A nanobody against a WYL domain-containing protein

The site considered here, on a WYL domain-containing protein from Sphingomonadaceae, sets glutamates beside alanines, leucines and other nonpolar residues. Such a surface poses a problem of balance: burying hydrocarbon is favorable, but taking water away from a neighboring carboxylate is costly unless a polar partner replaces it.

Target sequence: MLFPMSEPRKILSLQPSTKTPEEREAEALALLTLAIGRKQCVRWTYNEVDMEAAPQAVYLKKESLYCDAVVTHRNGVKSKELKLGSFRLSGLKGIKLSENGSELWPDIQLSDGRYGVIIAAWGQT

Starting nanobody sequence: QVQLVESGGGSVQAGGSLRLSCAASGKLSGVRNLGWFRQAPGKEREGVAALQPVLGRTYYADSVKGRFTVSLDNAKNTVYLQMNSLKPEDTALYYCAARKRFLERPLDPEKYNYWGQGTQVTVSA

Predicted structure:
């Protein structure tokens, strides 16, 4: 069986796993902003748990960036109950786009004061 | 650990233009806020323009909108302030400043902790 001859895609494996919190934050911001605009889920590792999540909003609160997202899978296991969670961007490791589409969390209240300064959100990017 | 040196100040007639430069020594990759501030004799220091490179956002005082443009050249570690249509009330000592962590109000001088020594801009009627 012949595989397509294409350029190697292993460049991403050369990135240091010990990125600073600031580097992780900037990387996560770029990818989450893209995912929100494309209505795609993302995958990441958070507190040693591999997650797939539907990002809803990226916002600045105090001095840090956060993402509110609905985690749909943990360590490959589909969530039994969906919840909106809040994640500090600097704590998201190995972030990448998922092939799965995301859905709007119907109860999200973007005008809530908890969101501070909205950077990207469903329908607003 | 960030040192900032301004240049490009001078005297100009009203309606003229100047471009200020702020050369940074040290790494700007962890810096989230870069700004230009000014202080006229007898007045408090005020925000003029700021940028948050990671967020792709710029901020301007109302008095300079449409006349001034702030930008960053990452390769040169240099922040610029292009000042067009200068007025006598733009006469001031201009400072470049930086802050590592994100600010919700990037034009607030009290929140910045790295400062240059300033460059004088004088605009004649």
């Amino acid at each position: 069986m012949l595989f397509p001859m294409s350029e190697p895609r292993k460049i991403l494996s050369l990135q240091p796993s010990t990125k600073t919190p600031e580097e992780r934050e900037a990387e996560a911001l770029a990818l989450l902003t893209l995912a929100i605009g494309r209505k795609q889920c993302v995958r990441w590792t958070y507190n040693e748990v591999d997650m797939e999540a539907a990002p809803q909003a990226v916002y600045l609160k105090k001095e840090s960036l956060y993402c509110d997202a609905v985690v749909t899978h943990r360590n490959g296991v589909k969530s039994k109950e969906l919840k909106l969670g809040s994640f500090r961007l600097s704590g998201l490791k190995g972030i990448k786009l998922s092939e799965n589409g995301s859905e709007l969390w119907p109860d999200i209240q973007l005008s809530d004061g908890r969101y501070g300064v909205i950077i990207a959100a469903w329908g607003q990017t | 650990q960030v040192q900032l040196v301004e240049s490009g100040g001078g005297s100009v007639q009203a309606g003229g233009s100047l471009r200020l430069s702020c050369a940074a020594s040290g790494k700007l990759s962890g810096v989230r806020n870069l700004g230009w501030f000014r202080q006229a004799p007898g007045k408090e220091r005020e925000g003029v323009a700021a940028l948050q490179p990671v967020l792709g956002r710029t901020y301007y005082a109302d008095s300079v909108k449409g006349r001034f443009t702030v930008s960053l050249d990452n390769a040169k570690n240099t922040v610029y302030l292009q000042m067009n249509s200068l007025k006598p009330e733009d006469t001031a000592l201009y400072y470049c400043a930086a802050r590592k962590r994100f600010l919700e109000r990037p034009l607030d001088p009290e929140k910045y902790n790295y400062w240059g020594q300033g460059t004088q801009v004088t605009v004649s009627a």

All structures and outcomes described here were predicted by a model, and none was measured in an experiment. Residues are numbered sequentially along each chain, not by an antibody convention. Every substitution was made in the binder, on the best design so far, and judged against that design.

Round 1. Arginine 32 to lysine altered a CDR1 residue that lay against target Glu22, hydrogen-bonded to its backbone and formed a salt bridge with target Glu25. The variant ranked worse and could not be placed reliably on the target. Lysine kept the charge, so the reach or shape of arginine probably mattered.

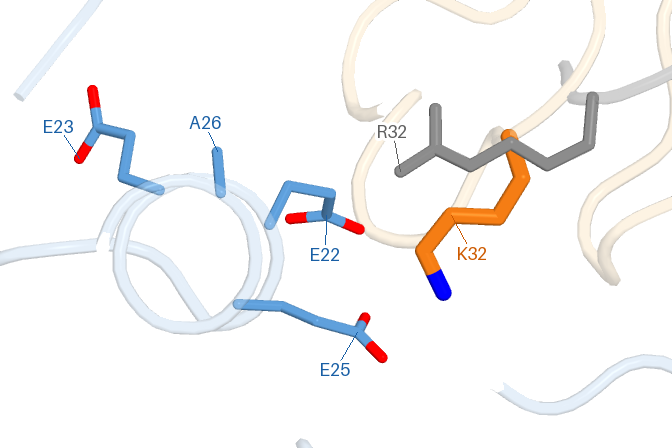
Arginine 32 to lysine near target Glu22, Glu23, Glu25 and Ala26, with the old side chain gray, the new one orange and target residues blue. In every panel, a dashed line is a polar contact in that particular model; the text goes by what most predictions agree on, which may be fewer bonds.

Round 2. Arginine 32 to glycine removed the same side chain from target Glu22 and Glu25. Predicted affinity decreased sharply, and no dependable binding geometry emerged. Glycine presumably offered nothing in place of the lost contacts and may also have loosened the loop.

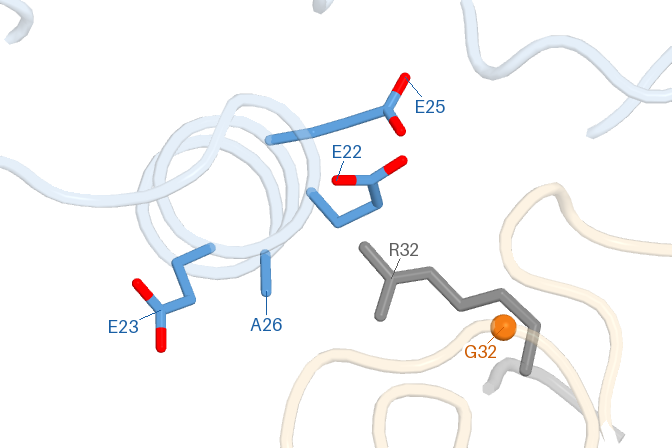
Arginine 32 to glycine near target Glu22, Glu23, Glu25 and Ala26.

Round 3. In CDR3, arginine 101 to isoleucine replaced a residue that rested on target Glu63 and paired with its charge. This was predicted to be very harmful. The binder's placement became uncertain, plausibly because the starting arrangement relied on a salt bridge that a hydrocarbon could not make.

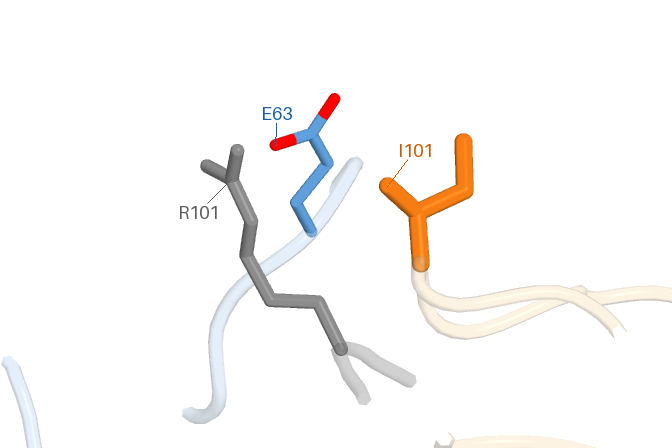
Arginine 101 to isoleucine beside target Glu63.

Round 4. Arginine 32 to methionine was combined with leucine 103 to methionine. The arginine engaged target Glu22 and Glu25, while the leucine only grazed target Leu60. The pair ranked better and was carried forward. In a shifted pose, Met32 lay against target Glu25, Ala26, Leu29 and Leu65, and Met103 remained marginal. Binder Ser29 gained a hydrogen bond to target Glu23, although binder Leu55, Arg57 and Arg101 gave up some contact. Nonpolar burial of Met32 is a plausible explanation, but neither substitution was tested alone.

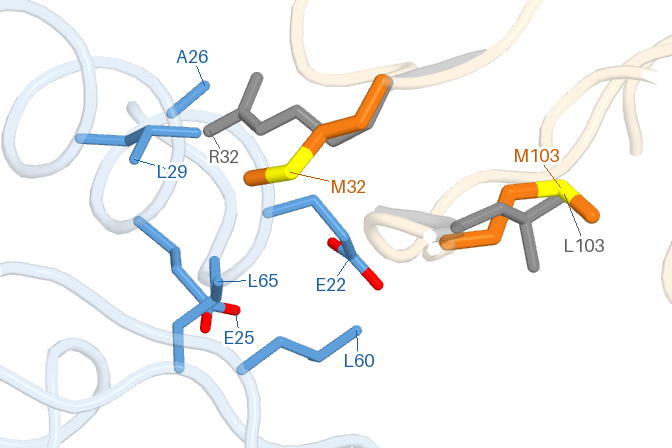
Arginine 32 and leucine 103 to methionine, with the old binder superimposed on the new pose, near target Glu22, Glu25, Ala26, Leu29, Leu60 and Leu65.

Round 5. Valine 54 to tyrosine enlarged a CDR2 residue that touched target Ala26, Leu29 and Ala30. Predicted affinity increased, and the substitution was kept. Tyr54 covered target Ala26, Glu27 and Ala30, where the small alanines probably left room for a flat ring against the helix. The gain came even though binder Met32 lost some packing and binder Arg99 lost its salt bridge to target Glu63.

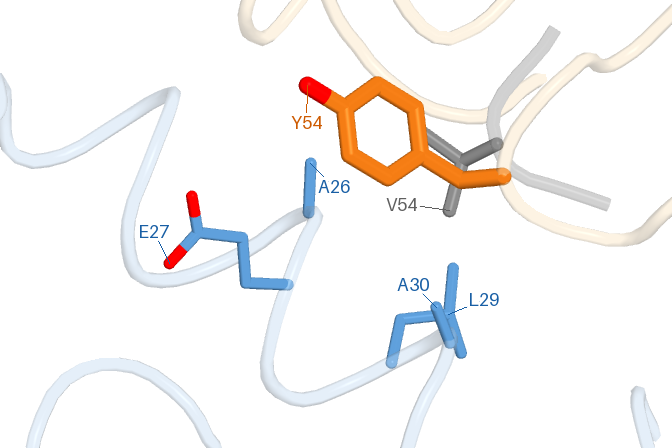
Valine 54 to tyrosine near target Ala26, Glu27, Leu29 and Ala30.

Round 6. Tyrosine 54 to arginine exchanged the ring over target Ala26, Glu27 and Ala30 for a flexible cation. The design ranked far worse. Arg54 still reached Ala26 and Glu27 but formed no salt bridge and left Ala30, while binder Leu55 parted from target Ile119. A positive charge was apparently a poor trade for the ring's coverage.

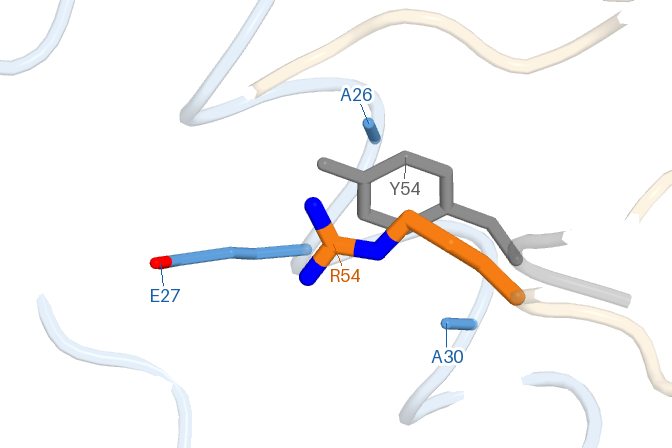
Tyrosine 54 to arginine near target Ala26, Glu27 and Ala30.

Round 7. Glutamate 104 to histidine changed a CDR3 residue lying against target Val117. It was predicted to be harmless but brought no advantage, so glutamate stayed. His104 made the same contact, and binder Phe102 additionally reached target Leu65. The negative charge at position 104 seemed dispensable.

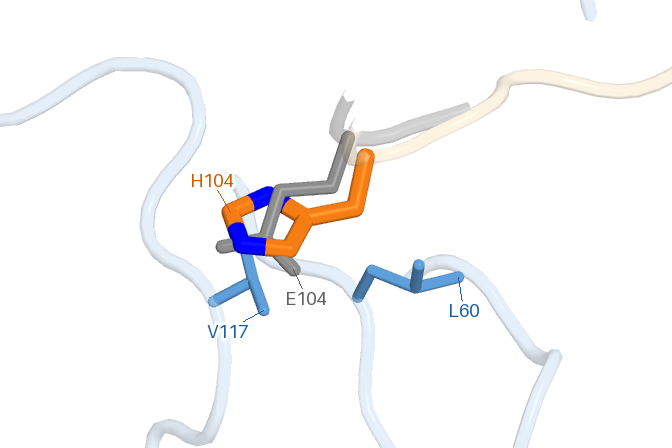
Glutamate 104 to histidine near target Leu60 and Val117.

Round 8. Lysine 27 to arginine came with glutamate 104 to aspartate. The lysine formed a salt bridge with target Glu23, and the glutamate touched target Val117. Predicted affinity was essentially unchanged, and neither substitution was retained. Both new residues preserved the old charge and contact, which probably explains the tolerance.

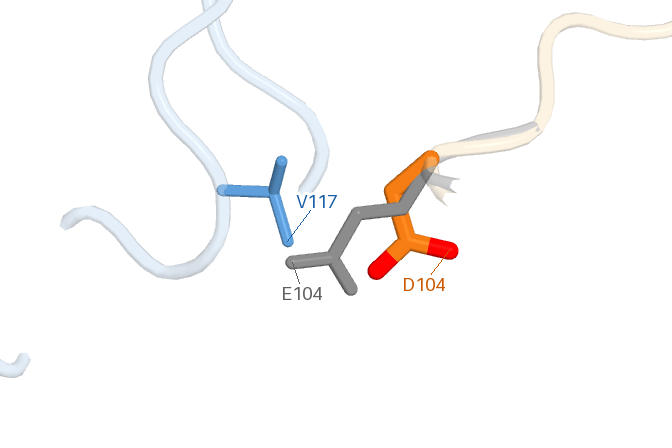
Glutamate 104 to aspartate beside target Val117, with the old binder superimposed on the new pose.

Round 9. Phenylalanine 102 to glycine deleted a CDR3 ring set among target Leu29, Leu60 and Ile119. A large decrease in predicted affinity followed, and the complex could not be modelled with confidence. The ring likely served as a hydrophobic anchor between the target's helix and strands.

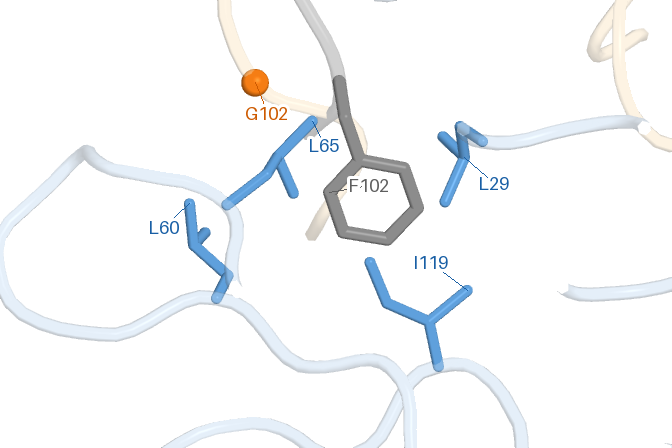
Phenylalanine 102 to glycine, with the two designs superimposed, near target Leu29, Leu60, Leu65 and Ile119.

Round 10. Leucine 55 to glycine removed a CDR2 side chain in contact with target Leu29, Thr33 and Ile119. The variant ranked far worse and had no well-defined position on the target. Lost nonpolar burial, added backbone freedom or both could have been responsible.

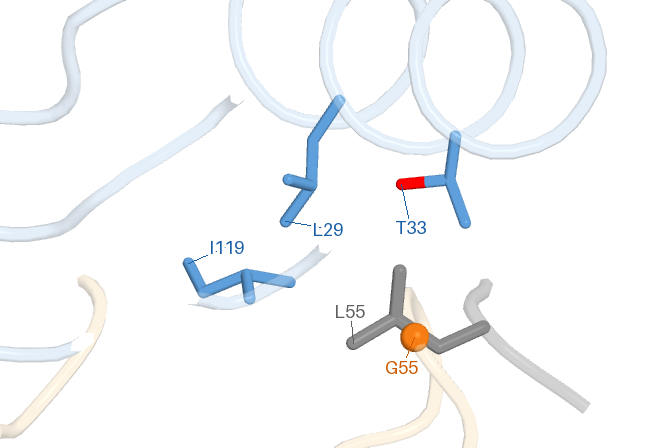
Leucine 55 to glycine near target Leu29, Thr33 and Ile119.

Round 11. Leucine 55 to valine shortened that same side chain, which spanned target Leu29, Thr33 and Ile119. The substitution was predicted to be helpful and entered the best design so far. Val55 touched only Leu29, and the binder settled differently: its Arg57 met target Ile119, its Met32 traded target Leu29 for Glu25 and Leu65, and its Phe102 left target Leu60. A compact branched residue may have let its neighbors fit better while preserving a nonpolar contact that glycine could not supply.

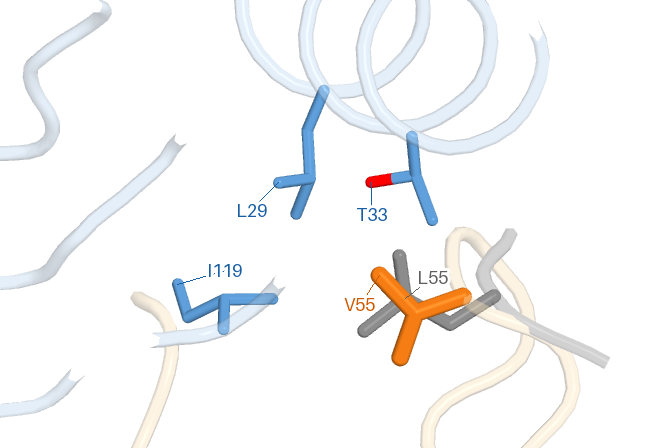
Leucine 55 to valine near target Leu29, Thr33 and Ile119.

Round 12. Serine 29 to histidine was paired with tyrosine 54 to phenylalanine. The serine hydrogen-bonded to target Glu23, and the tyrosine now covered target Ala26 and Ala30. Together they were predicted to be very harmful. Phe54 kept both alanine contacts and binder Val55 reached target Ile119, but His29 touched Glu23 without a hydrogen bond, and binder Lys27 lost its salt bridge there. Disruption around Glu23 is a likely cause, though a role for the missing tyrosine hydroxyl cannot be excluded.

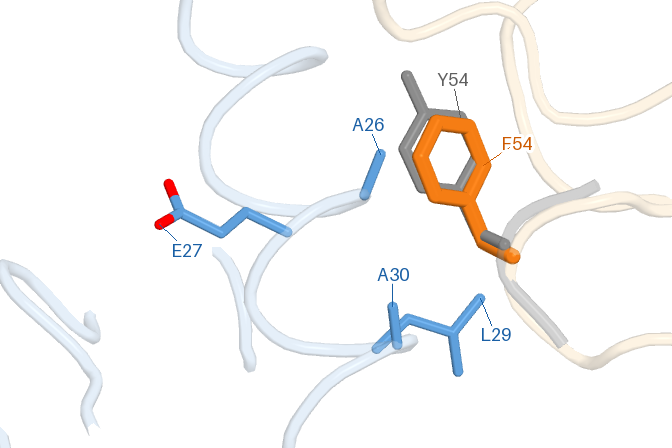
Tyrosine 54 to phenylalanine near target Ala26, Glu27, Leu29 and Ala30.

Round 13. Glycine 30 to threonine accompanied phenylalanine 102 to glycine. Gly30 lightly brushed target Glu22, Glu23 and Ala26, while Phe102 sat against target Leu29, Leu65 and Ile119. The combination ranked far worse and yielded no trustworthy pose. Removing the ring had been very harmful by itself in round 9, so the threonine's effect remained unknown.

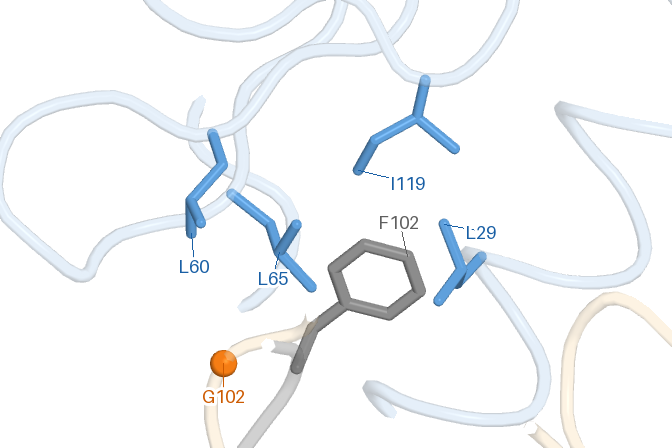
Phenylalanine 102 to glycine near target Leu29, Leu60, Leu65 and Ile119, with the two designs overlaid.

Round 14. Tyrosine 54 to leucine put an aliphatic group in place of the ring on target Ala26 and Ala30. Predicted affinity decreased greatly. Leu54 touched both alanines, but the pose moved, and the salt bridges that binder Arg99 and Lys111 by then made with target Glu63 were lost. Tyrosine's shape may have helped to orient the whole binder.

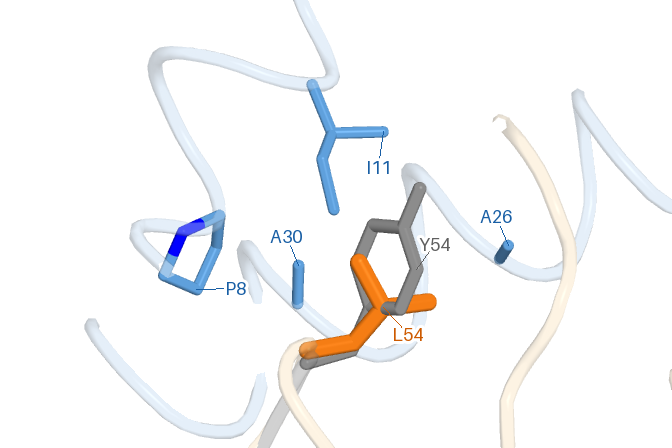
Tyrosine 54 to leucine, with the old binder superimposed on the new pose, near target Pro8, Ile11, Ala26 and Ala30.

Round 15. Glycine 30 to tryptophan added bulk where CDR1 skimmed target Glu22, Glu23 and Ala26. This design ranked far worse. Trp30 lay against Glu23 in a shifted pose, and binder Val55 reached target Ile119, but binder Ser29 lost both its hydrogen bond and its packing with Glu23. The indole probably crowded the serine away from its partner.

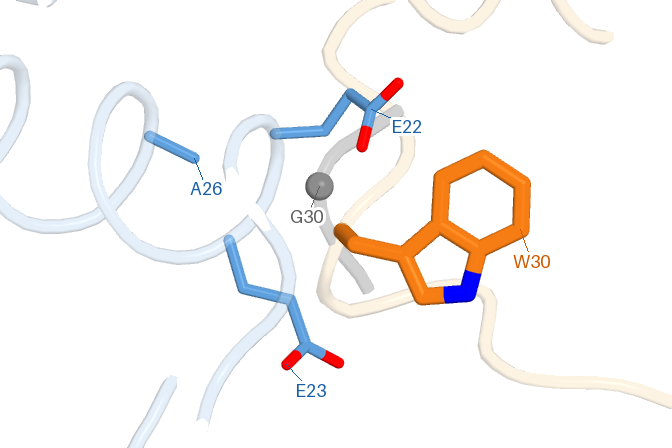
Glycine 30 to tryptophan near target Glu22, Glu23 and Ala26.

Round 16. Serine 29 to phenylalanine replaced the small residue hydrogen-bonded to target Glu23. It was predicted to be strongly harmful. Phe29 spread across target Lys19, Glu23 and Glu27 but made no hydrogen bond. The wider contact likely covered charged groups without compensating them for lost water.

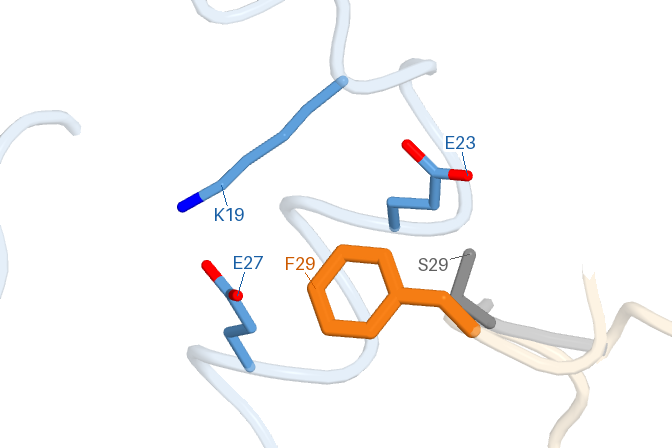
Serine 29 to phenylalanine near target Lys19, Glu23 and Glu27.

The best design overall was that of round 11, which carried arginine 32 to methionine, valine 54 to tyrosine, leucine 55 to valine and leucine 103 to methionine. It ranked far better than the starting nanobody, and its interface was predicted with confidence.

Final sequence: QVQLVESGGGSVQAGGSLRLSCAASGKLSGVMNLGWFRQAPGKEREGVAALQPYVGRTYYADSVKGRFTVSLDNAKNTVYLQMNSLKPEDTALYYCAARKRFMERPLDPEKYNYWGQGTQVTVSA

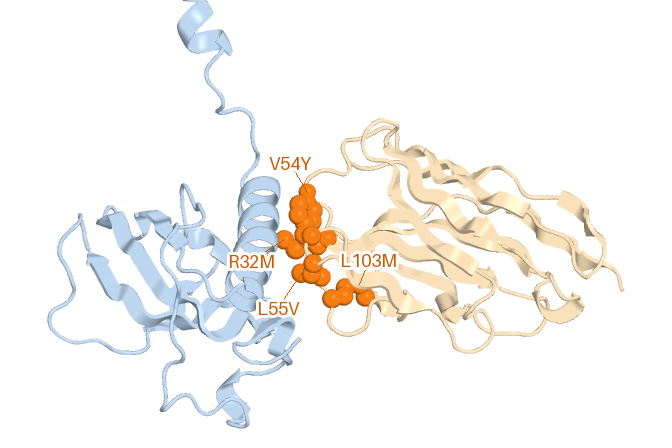
The final complex, with the target pale blue, the binder pale orange and the side chains that differ from the start as orange spheres.

Against this target, the predictions favor a nonpolar center with fitted shapes. In the binder, that means phenylalanine at 102 against target Leu29, Leu65 and Ile119, tyrosine at 54 over target Ala26 and Ala30, and a compact valine at 55 on target Leu29. Methionine at 32 extends this center over target Glu25, Ala26 and Leu65, although a benefit was seen only together with binder Met103.

Around the center, they favor polar partners. Binder Lys27 and Ser29 engage target Glu23, binder Arg99 and Lys111 pair with target Glu63, and binder Arg57 hydrogen-bonds to the backbone of target Ile119, though the last three binder residues were never varied. Binder position 104 appears tolerant. The predictions argue against glycine at binder positions 32, 55 or 102, lysine at 32, arginine or leucine at 54, bulky rings at 29 or 30 and, at least in the starting pose, isoleucine in place of Arg101.